# Edits to a helical minibinder against a bacterial superoxide dismutase

A tyrosine, flanked on its helix by a histidine and a lysine, marks the site on bacterial superoxide dismutase that this 63-residue minibinder faces. Around it, helices and loops present a mixture of aromatic, amide and charged side chains.

Target sequence: MHQLPQLPYELDVLEPYIDAKTMEIHHGKHHAAYVDKLNSALQKHAELQAKPLAELLTAMEDVPEDIRTAVRNNGGGHFNHSLFWRVMKKAGGGEPRGELLEAIRSAFGPFSEFKSRFSRAGLELFGSGWTWLCWRDGELGIQTTPNQDNPLMNGAGEPILGLDVWEHAYYLQYQNRRAEYMEAWWNVVNWAEVGDNLAAAKKAGAHPGLH

Starting binder sequence: MSARRRRLLRRVDRAEGRTFDAEQAIQNEAFDDGSVTGETRRRVSRAFAEIFRALYEIEDLLR

Structure prediction before any mutation:
């Protein structure tokens, strides 16, 4: 059975950038609902219950048609939010270092250019969705996905950073001001975790049968 | 907390759950329907955010 992960920090540690009420609801209501509904969809499919979430989402065409939409929405929501919490932290932000910074420079040029392109992608996304930094074929790339879709589902690479731009992620504090939310969010990014995610993505690509 | 207060809070929780289900279904079906614009989907998302804010306010008042 899938589980709601505990937040890696207290509800208020991302303030003033993301308020404690938003964190309480976003994790305790929205993410919890994705997990609950994913488990309900898998209830009569024991073979799928045993799969790790990433494997399930990578092979959506193998999910029975009668539950495919539920697994897409709720499995996607569970994966996306699980990553989201881990790539934020108290006193985050700043710039990445080491191999991650080098990979960003290689794909986008200066870090400031990457930030600008990532922010633009999130602002230009109409409707609810996510903005991603992904590792694919030896290179980082930026993409957006609608609703709770993610790069694993469309074969677009390994997501190492994700930003939730659903209205529920920011509306209580920022109302319609998505740009202010995104600007604030840069101050809470956990670059060390993103770097670990890059290292893991490179290992999976180098040794695909060993994971 | 009294049993009556807990029942009221459970009713709010169920309303939140049904609203969550409706938003997910509407947004996915609207995206899959090529005739619904991205601007319309964004306005729908904002409307649901307003509904959730109101439900959370009711929950807070009943605690």
């Amino acid at each position: 059975m899938h589980q709601l992960p505990q937040l890696p920090y207290e509800l208020d540690v991302l303030e003033p950038y993301i308020d404690a009420k938003t964190m309480e609801i976003h994790h305790g209501k929205h993410h919890a609902a994705y997990v609950d509904k994913l488990n309900s969809a898998l209830q009569k499919h024991a073979e799928l219950q045993a799969k790790p979430l990433a494997e399930l989402l990578t092979a959506m065409e193998d999910v029975p048609e009668d539950i495919r939409t539920a697994v897409r929405n709720n499995g996607g929501g569970h994966f996306n939010h699980s990553l989201f919490w881990r790539v934020m932290k108290k006193a985050g932000g700043g710039e990445p270092r080491g191999e991650l910074l080098e990979a960003i420079r290689s794909a986008f040029g200066p870090f400031s250019e990457f930030k600008s392109r990532f922010s633009r992608a999130g602002l230009e996304l109409f409707g609810s969705g996510w903005t991603w930094l992904c590792w694919r074929d030896g290179e980082l790339g930026i993409q957006t996905t609608p609703n709770q879709d993610n790069p694993l589902m469309n074969g677009a690479g390994e997501p190492i950073l994700g930003l939730d731009v659903w209205e529920h992620a920011y509306y209580l504090q920022y109302q319609n001001r998505r740009a202010e939310y995104m600007e604030a969010w840069w101050n809470v990014v956990n670059w060390a975790e993103v770097g670990d995610n890059l290292a893991a993505a490179k290992k999976a690509g180098a040794h695909p049968g060993l994971h | 907390m009294s049993a009556r207060r807990r029942r009221l809070l459970r009713r709010v929780d169920r309303a939140e759950g049904r609203t969550f289900d409706a938003e997910q279904a509407i947004q996915n079906e609207a995206f899959d329907d090529g005739s619904v614009t991205g601007e319309t989907r964004r306005r729908v998302s904002r409307a649901f955010a307003e509904i959730f804010r109101a439900l959370y306010e009711i929950e807070d008042l009943l605690r």

All structures and changes in binding described here come from computation, and none has been measured. Each design is built on the running best, which is initially the starting binder.

## Asp32→Ala and Gly38→Tyr

Asp32, on the binder's first helix, forms a salt bridge with target Arg72, while Gly38, on the second, grazes target Phe126 and Gly127. Should these edits be made, recognition of the target is predicted to deteriorate.

Tyr38 rests against target Phe126, but Ala32 has no steady partner. The added packing may not repay the lost charge pair or the cost of fitting a bulky ring. Neither edit is kept.

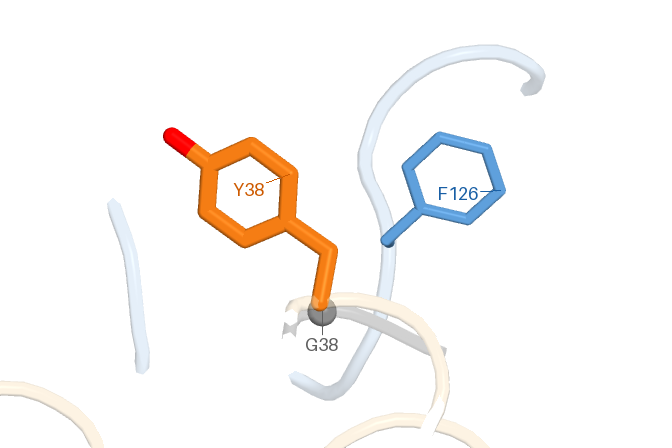
Gly38→Tyr beside target Phe126, with the old side chain gray, the new one orange and the target residue blue. Here and below, any dashes link polar atoms that lie close in one sampled model; some don't hold up in repeat predictions, and the text doesn't count them.

## Glu16→Gln and Phe31→Arg

On the first helix, Glu16 pairs with target Lys29 and Phe31 lies against target Pro146. These edits yield a binder predicted to be equivalent to the running best, and are set aside.

Gln16 hydrogen-bonds to the same lysine. Arg31 retains the proline contact and pairs with target Asp149, but sits near target Arg72, which loses its bridge to binder Asp32. Gains and losses plausibly cancel.

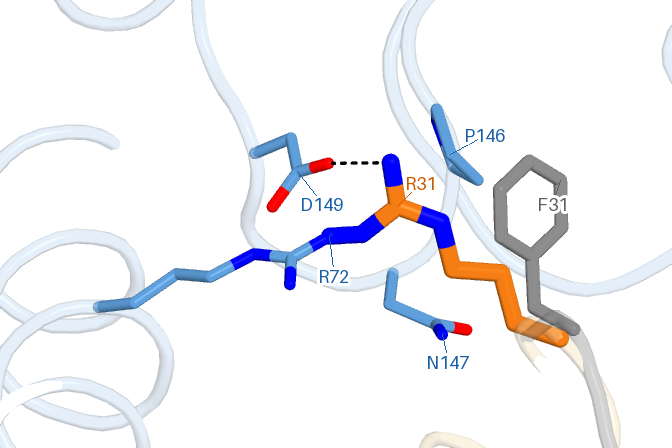
Phe31→Arg with target Arg72, Pro146, Asn147 and Asp149.

## Asp21→Ser and Glu59→Leu

Asp21 on the first helix and Glu59 on the second form salt bridges with target Lys37 and Lys29, respectively. Adding these edits is expected to make binding far weaker, and they are discarded.

The variant cannot be placed reliably on the target, so its contacts are unknown. Removing both carboxylates probably spoils the charge match with the lysines, though their separate effects are unresolved.

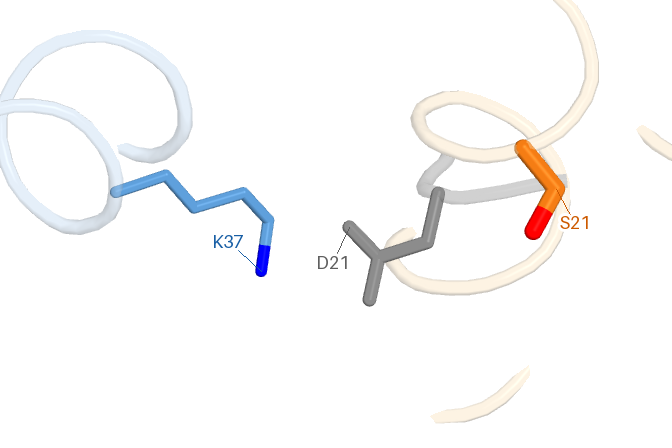
Asp21→Ser, laid onto the earlier design's pose, beside target Lys37.

## Gln24→Tyr and Asn28→Gln

On the first helix, Gln24 touches and hydrogen-bonds to target Tyr34, while Asn28 hydrogen-bonds to target Asn73 and contacts Asn147. Should both be replaced, predicted recognition deteriorates, so the starting binder stays.

Tyr24 lies against target Thr69 and Asn73, and Gln28 makes only glancing contact. Binder Gln27 and Asp32 also lose their links to target Asn147 and Arg72. The larger side chains seem to disrupt a closely spaced polar network.

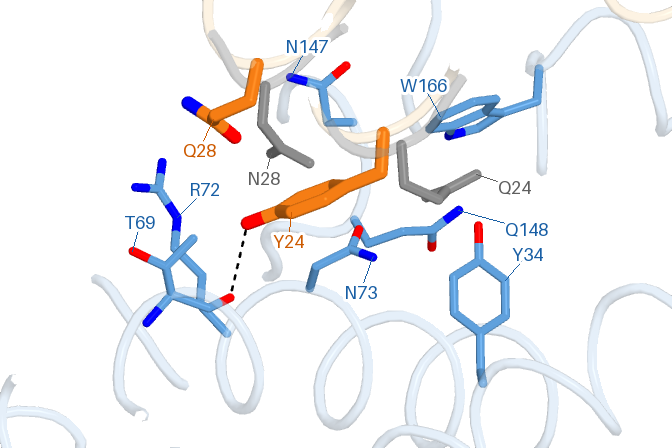
Gln24→Tyr and Asn28→Gln with target Tyr34, Thr69, Arg72, Asn73 and Asn147.

## Asp32→Asn and Arg42→Lys

Binder Asp32 pairs with target Arg72, whereas Arg42, on the second helix, sits near the like charge of target Arg178. The edits yield a binder computed to match the running best, and are not retained.

Asn32 has no lasting contact, and binder Gln24 and Gln27 lose hydrogen bonds. Lys42 settles against target Phe126, which, with less charge repulsion, may compensate. The salt bridge at position 32 thus appears dispensable here.

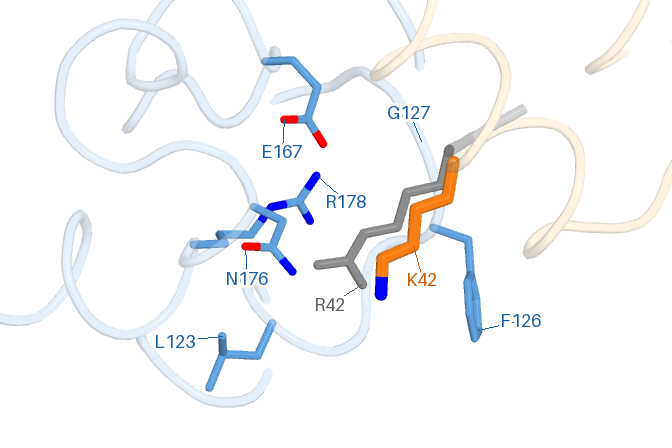
Arg42→Lys with target Phe126, Glu167 and Arg178.

## Glu50→Arg and Arg53→Lys

On the second helix, Glu50 touches and hydrogen-bonds to target Tyr171, and Arg53 leans on target Leu172. Adding these edits should leave predicted binding about the same, and the running best stands.

Arg50 and Lys53 keep those packing partners, although the hydrogen bond disappears. The aliphatic stems of these side chains may matter more than their charged tips.

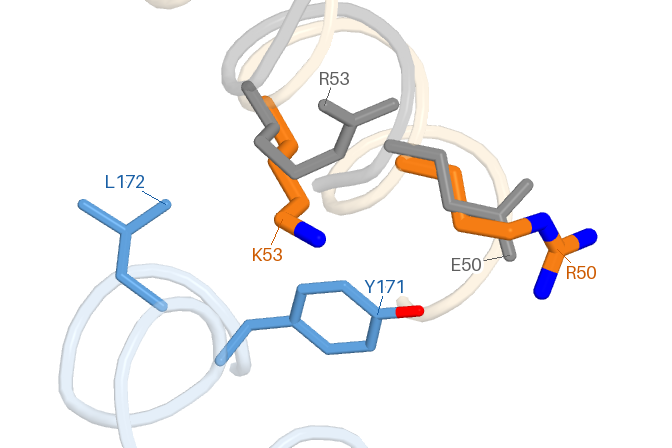
Glu50→Arg and Arg53→Lys with target Tyr171 and Leu172.

## Phe20→Asp and Asn28→Gly

Phe20, on the first helix, nestles among target His30, Ala33, Tyr34 and Lys37, and binder Asn28 hydrogen-bonds to target Asn73. Should these edits be made, recognition is predicted to deteriorate sharply. Both are dropped.

Asp20 hydrogen-bonds to target His30 and pairs with Lys37, Gly28 scarcely reaches the target, and binder Gln24 loses its bond to target Tyr34. The new polar contacts probably cannot replace a buried ring, and glycine may also loosen the helix.

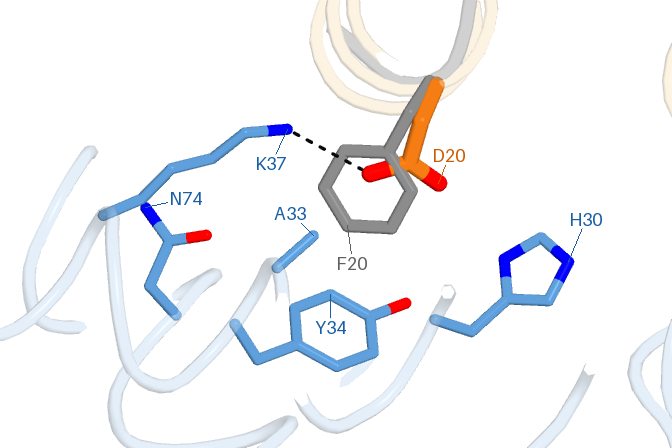
Phe20→Asp with target His30, Ala33, Tyr34 and Lys37.

## Asn28→Arg and Ser45→Gly

Binder Asn28 contacts target Asn73 and Asn147, and Ser45, on the second helix, hydrogen-bonds to target Ser128. Applied together, the edits yield a binder predicted to be tighter, which becomes the running best.

Arg28 keeps the bond to target Asn73, gains a salt bridge with Asp149 and lies along Arg72 despite their like charges. Gly45 makes little contact and binder Asp32 loses its bridge, while binder Arg42 now bonds to the backbone of target Leu123 and Leu125. Arginine's reach is a plausible cause, but the room left by glycine may contribute.

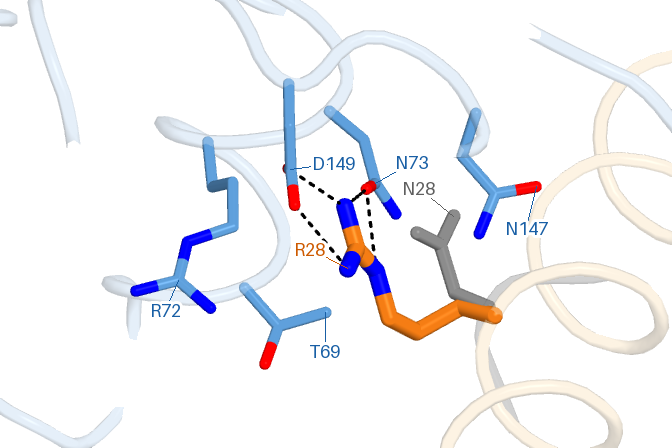
Asn28→Arg with target Arg72, Asn73, Asn147 and Asp149.

## Phe20→Tyr and Gln27→His

Binder Phe20 sits among target His30, Ala33, Tyr34 and Lys37, and binder Gln27 now hydrogen-bonds to target Ser128. Adding these edits is expected to weaken binding greatly, so neither is carried forward.

Tyr20 retains only target His30 and Ala33, and His27 meets target Trp166 without the serine bond. The extra hydroxyl may displace the ring, although the histidine could share responsibility.

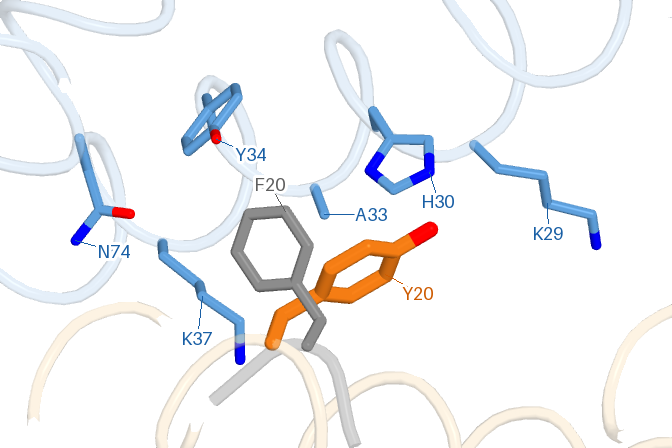
Phe20→Tyr with target His30, Ala33, Tyr34 and Lys37.

## Phe20→Trp and Arg46→Lys

Binder Phe20 occupies the same hollow, while Arg46, on the second helix, lies against target Glu167 and Asn176. Should both change, modelled recognition deteriorates, and the running best is retained.

Trp20 reaches target His168 but leaves Lys37, and Lys46 keeps only target Asn176. Binder Phe52 also parts from target His30, suggesting that the larger ring disturbs neighbouring packing.

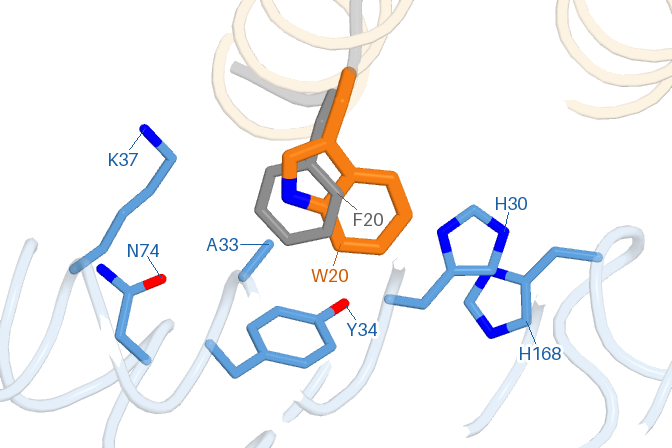
Phe20→Trp with target His30, Ala33, Tyr34, Lys37 and His168.

## Glu23→Ile and Arg46→Ile

Glu23, on the first helix, touches target Trp166, and binder Arg46 touches target Glu167 and Asn176. These edits yield a binder predicted to be on a par with the running best, and are not adopted.

Ile23 keeps the tryptophan contact, Ile46 turns to target Tyr171, and binder Gln24 switches its hydrogen bond from target Tyr34 to Asn74. Nonpolar packing seems able to stand in for this pair of charged residues.

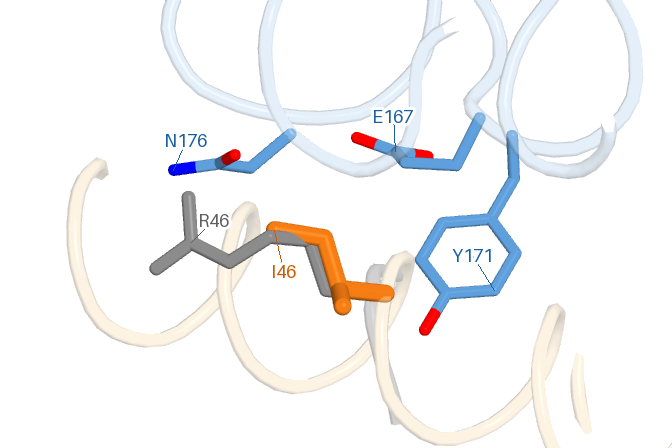
Arg46→Ile with target Glu167, Tyr171 and Asn176.

## Arg28→Asp and Gly45→Ser

Binder Arg28 engages target Arg72, Asn73 and Asp149, while Gly45 only brushes target Glu167. Adding these edits should make predicted binding weaker, so Arg28 and Gly45 stay.

Asp28 pairs with target Arg72 but gives up Asn73 and Asp149, and Ser45 recovers its bond to target Ser128. Binder Phe20 and Gln24 also lose contacts. Matching the nearby positive charge apparently does not make up for these losses, though the restored serine may itself carry a cost.

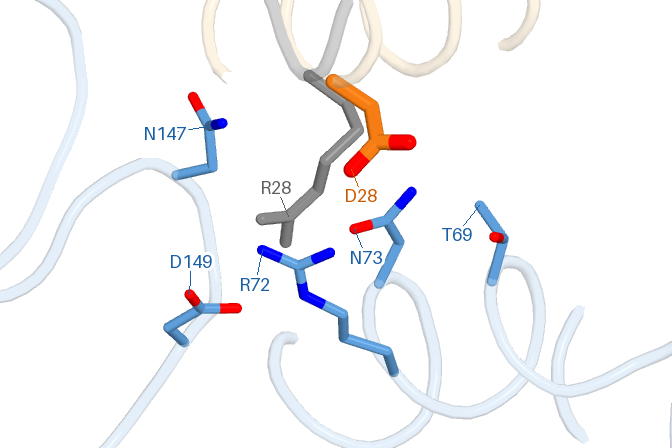
Arg28→Asp with target Arg72, Asn73 and Asp149.

## Glu23→Asp and Gln24→Asn

Binder Glu23 and Gln24 both touch target Trp166, and Gln24 also contacts and hydrogen-bonds to target Tyr34. Should each be shortened by a methylene group, recognition is predicted to improve. This design becomes the running best.

Asn24 preserves the tyrosine interactions, while Asp23 hardly reaches the tryptophan. Binder Arg42 loses its backbone bonds but also moves clear of target Arg178. No new contact explains the gain, although shorter side chains may lose less freedom on binding.

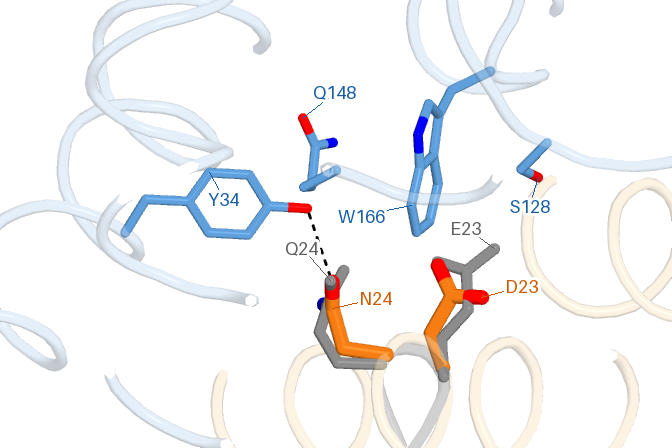
Glu23→Asp and Gln24→Asn with target Tyr34, Ser128, Gln148 and Trp166.

## Gln27→Asn and Phe31→Tyr

Binder Gln27 bonds to target Ser128 and touches Trp166, and binder Phe31 covers target Pro146. The edits yield a binder of about the same computed affinity, and are left out.

Asn27 keeps the serine bond and Tyr31 the proline contact, which probably explains the tolerance.

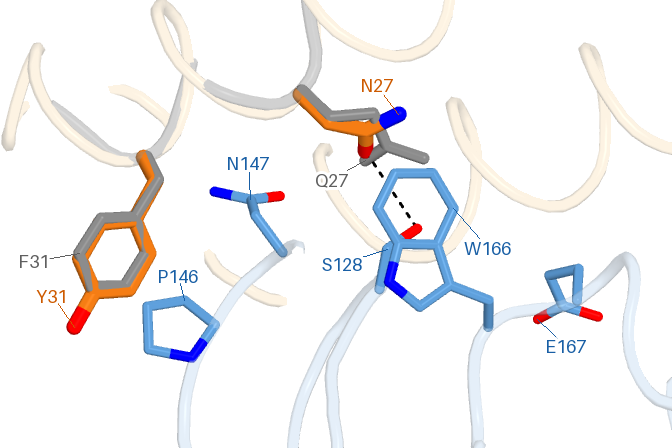
Gln27→Asn and Phe31→Tyr with target Ser128, Pro146 and Trp166.

## Arg42→Gln and Glu50→Arg

Binder Arg42 now rests on target Phe126, and Glu50 touches and hydrogen-bonds to target Tyr171. Adding these edits is expected to make binding tighter, and both are kept.

Gln42 and Arg50 preserve those interactions, and binder Arg46 gains contact with target Tyr171. Fuller packing around that ring may help, as may a neutral residue near target Arg178. Glu50→Arg brings no predicted gain when paired with Arg53→Lys, so it cannot be credited alone.

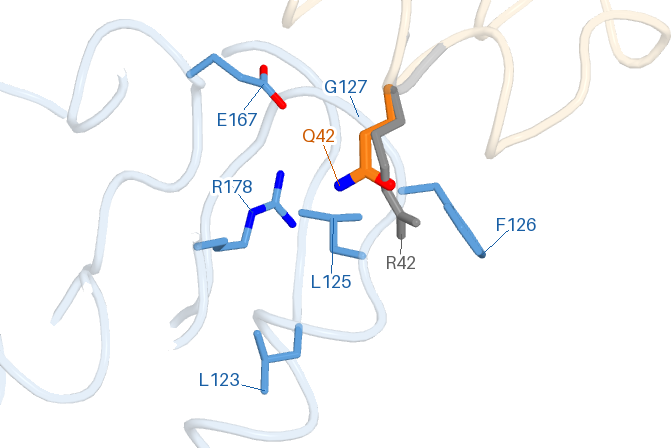
Arg42→Gln with target Phe126, Glu167 and Arg178.

## The resulting binder and what the target favors

The best design combines Glu23→Asp, Gln24→Asn, Asn28→Arg, Arg42→Gln, Ser45→Gly and Glu50→Arg. It is predicted to bind far better than the starting binder, with a confidently modelled interface.

Final binder sequence: MSARRRRLLRRVDRAEGRTFDADNAIQREAFDDGSVTGETRQRVGRAFARIFRALYEIEDLLR

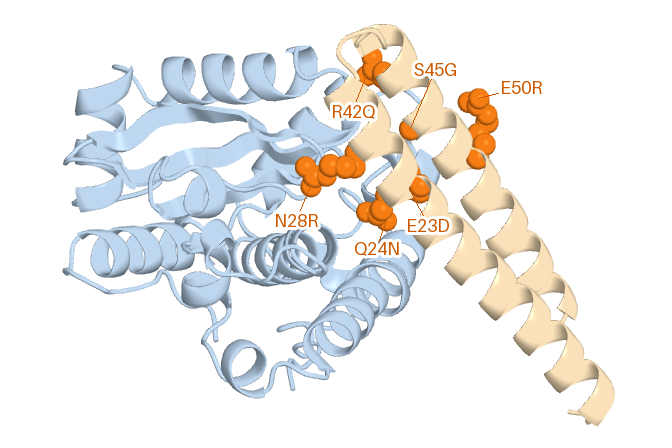
The final complex, with the target pale blue, the binder pale orange and side chains that differ from the start as orange spheres.

On the binder's first helix, the predictions favor phenylalanine at 20 against target His30 and Tyr34, and a short amide at 24 bonding to that tyrosine, with aspartate at 23. They also favor arginine at 28, reaching target Asn73 and Asp149, together with glycine at 45 on the other helix. Position 27 accepts either amide for target Ser128, and 31 accepts several large side chains against target Pro146.

On the second helix, they favor glutamine at 42 against target Phe126 and long side chains at 46 and 50 around target Tyr171. Acids at binder positions 21 and 59 complement target Lys37 and Lys29.

Because every edit comes paired, these assignments remain inferences. The predictions argue against removing both of those acids, replacing Phe20 with aspartate or a larger ring, combining tyrosine at 24 with glutamine at 28, or combining aspartate at 28 with serine at 45.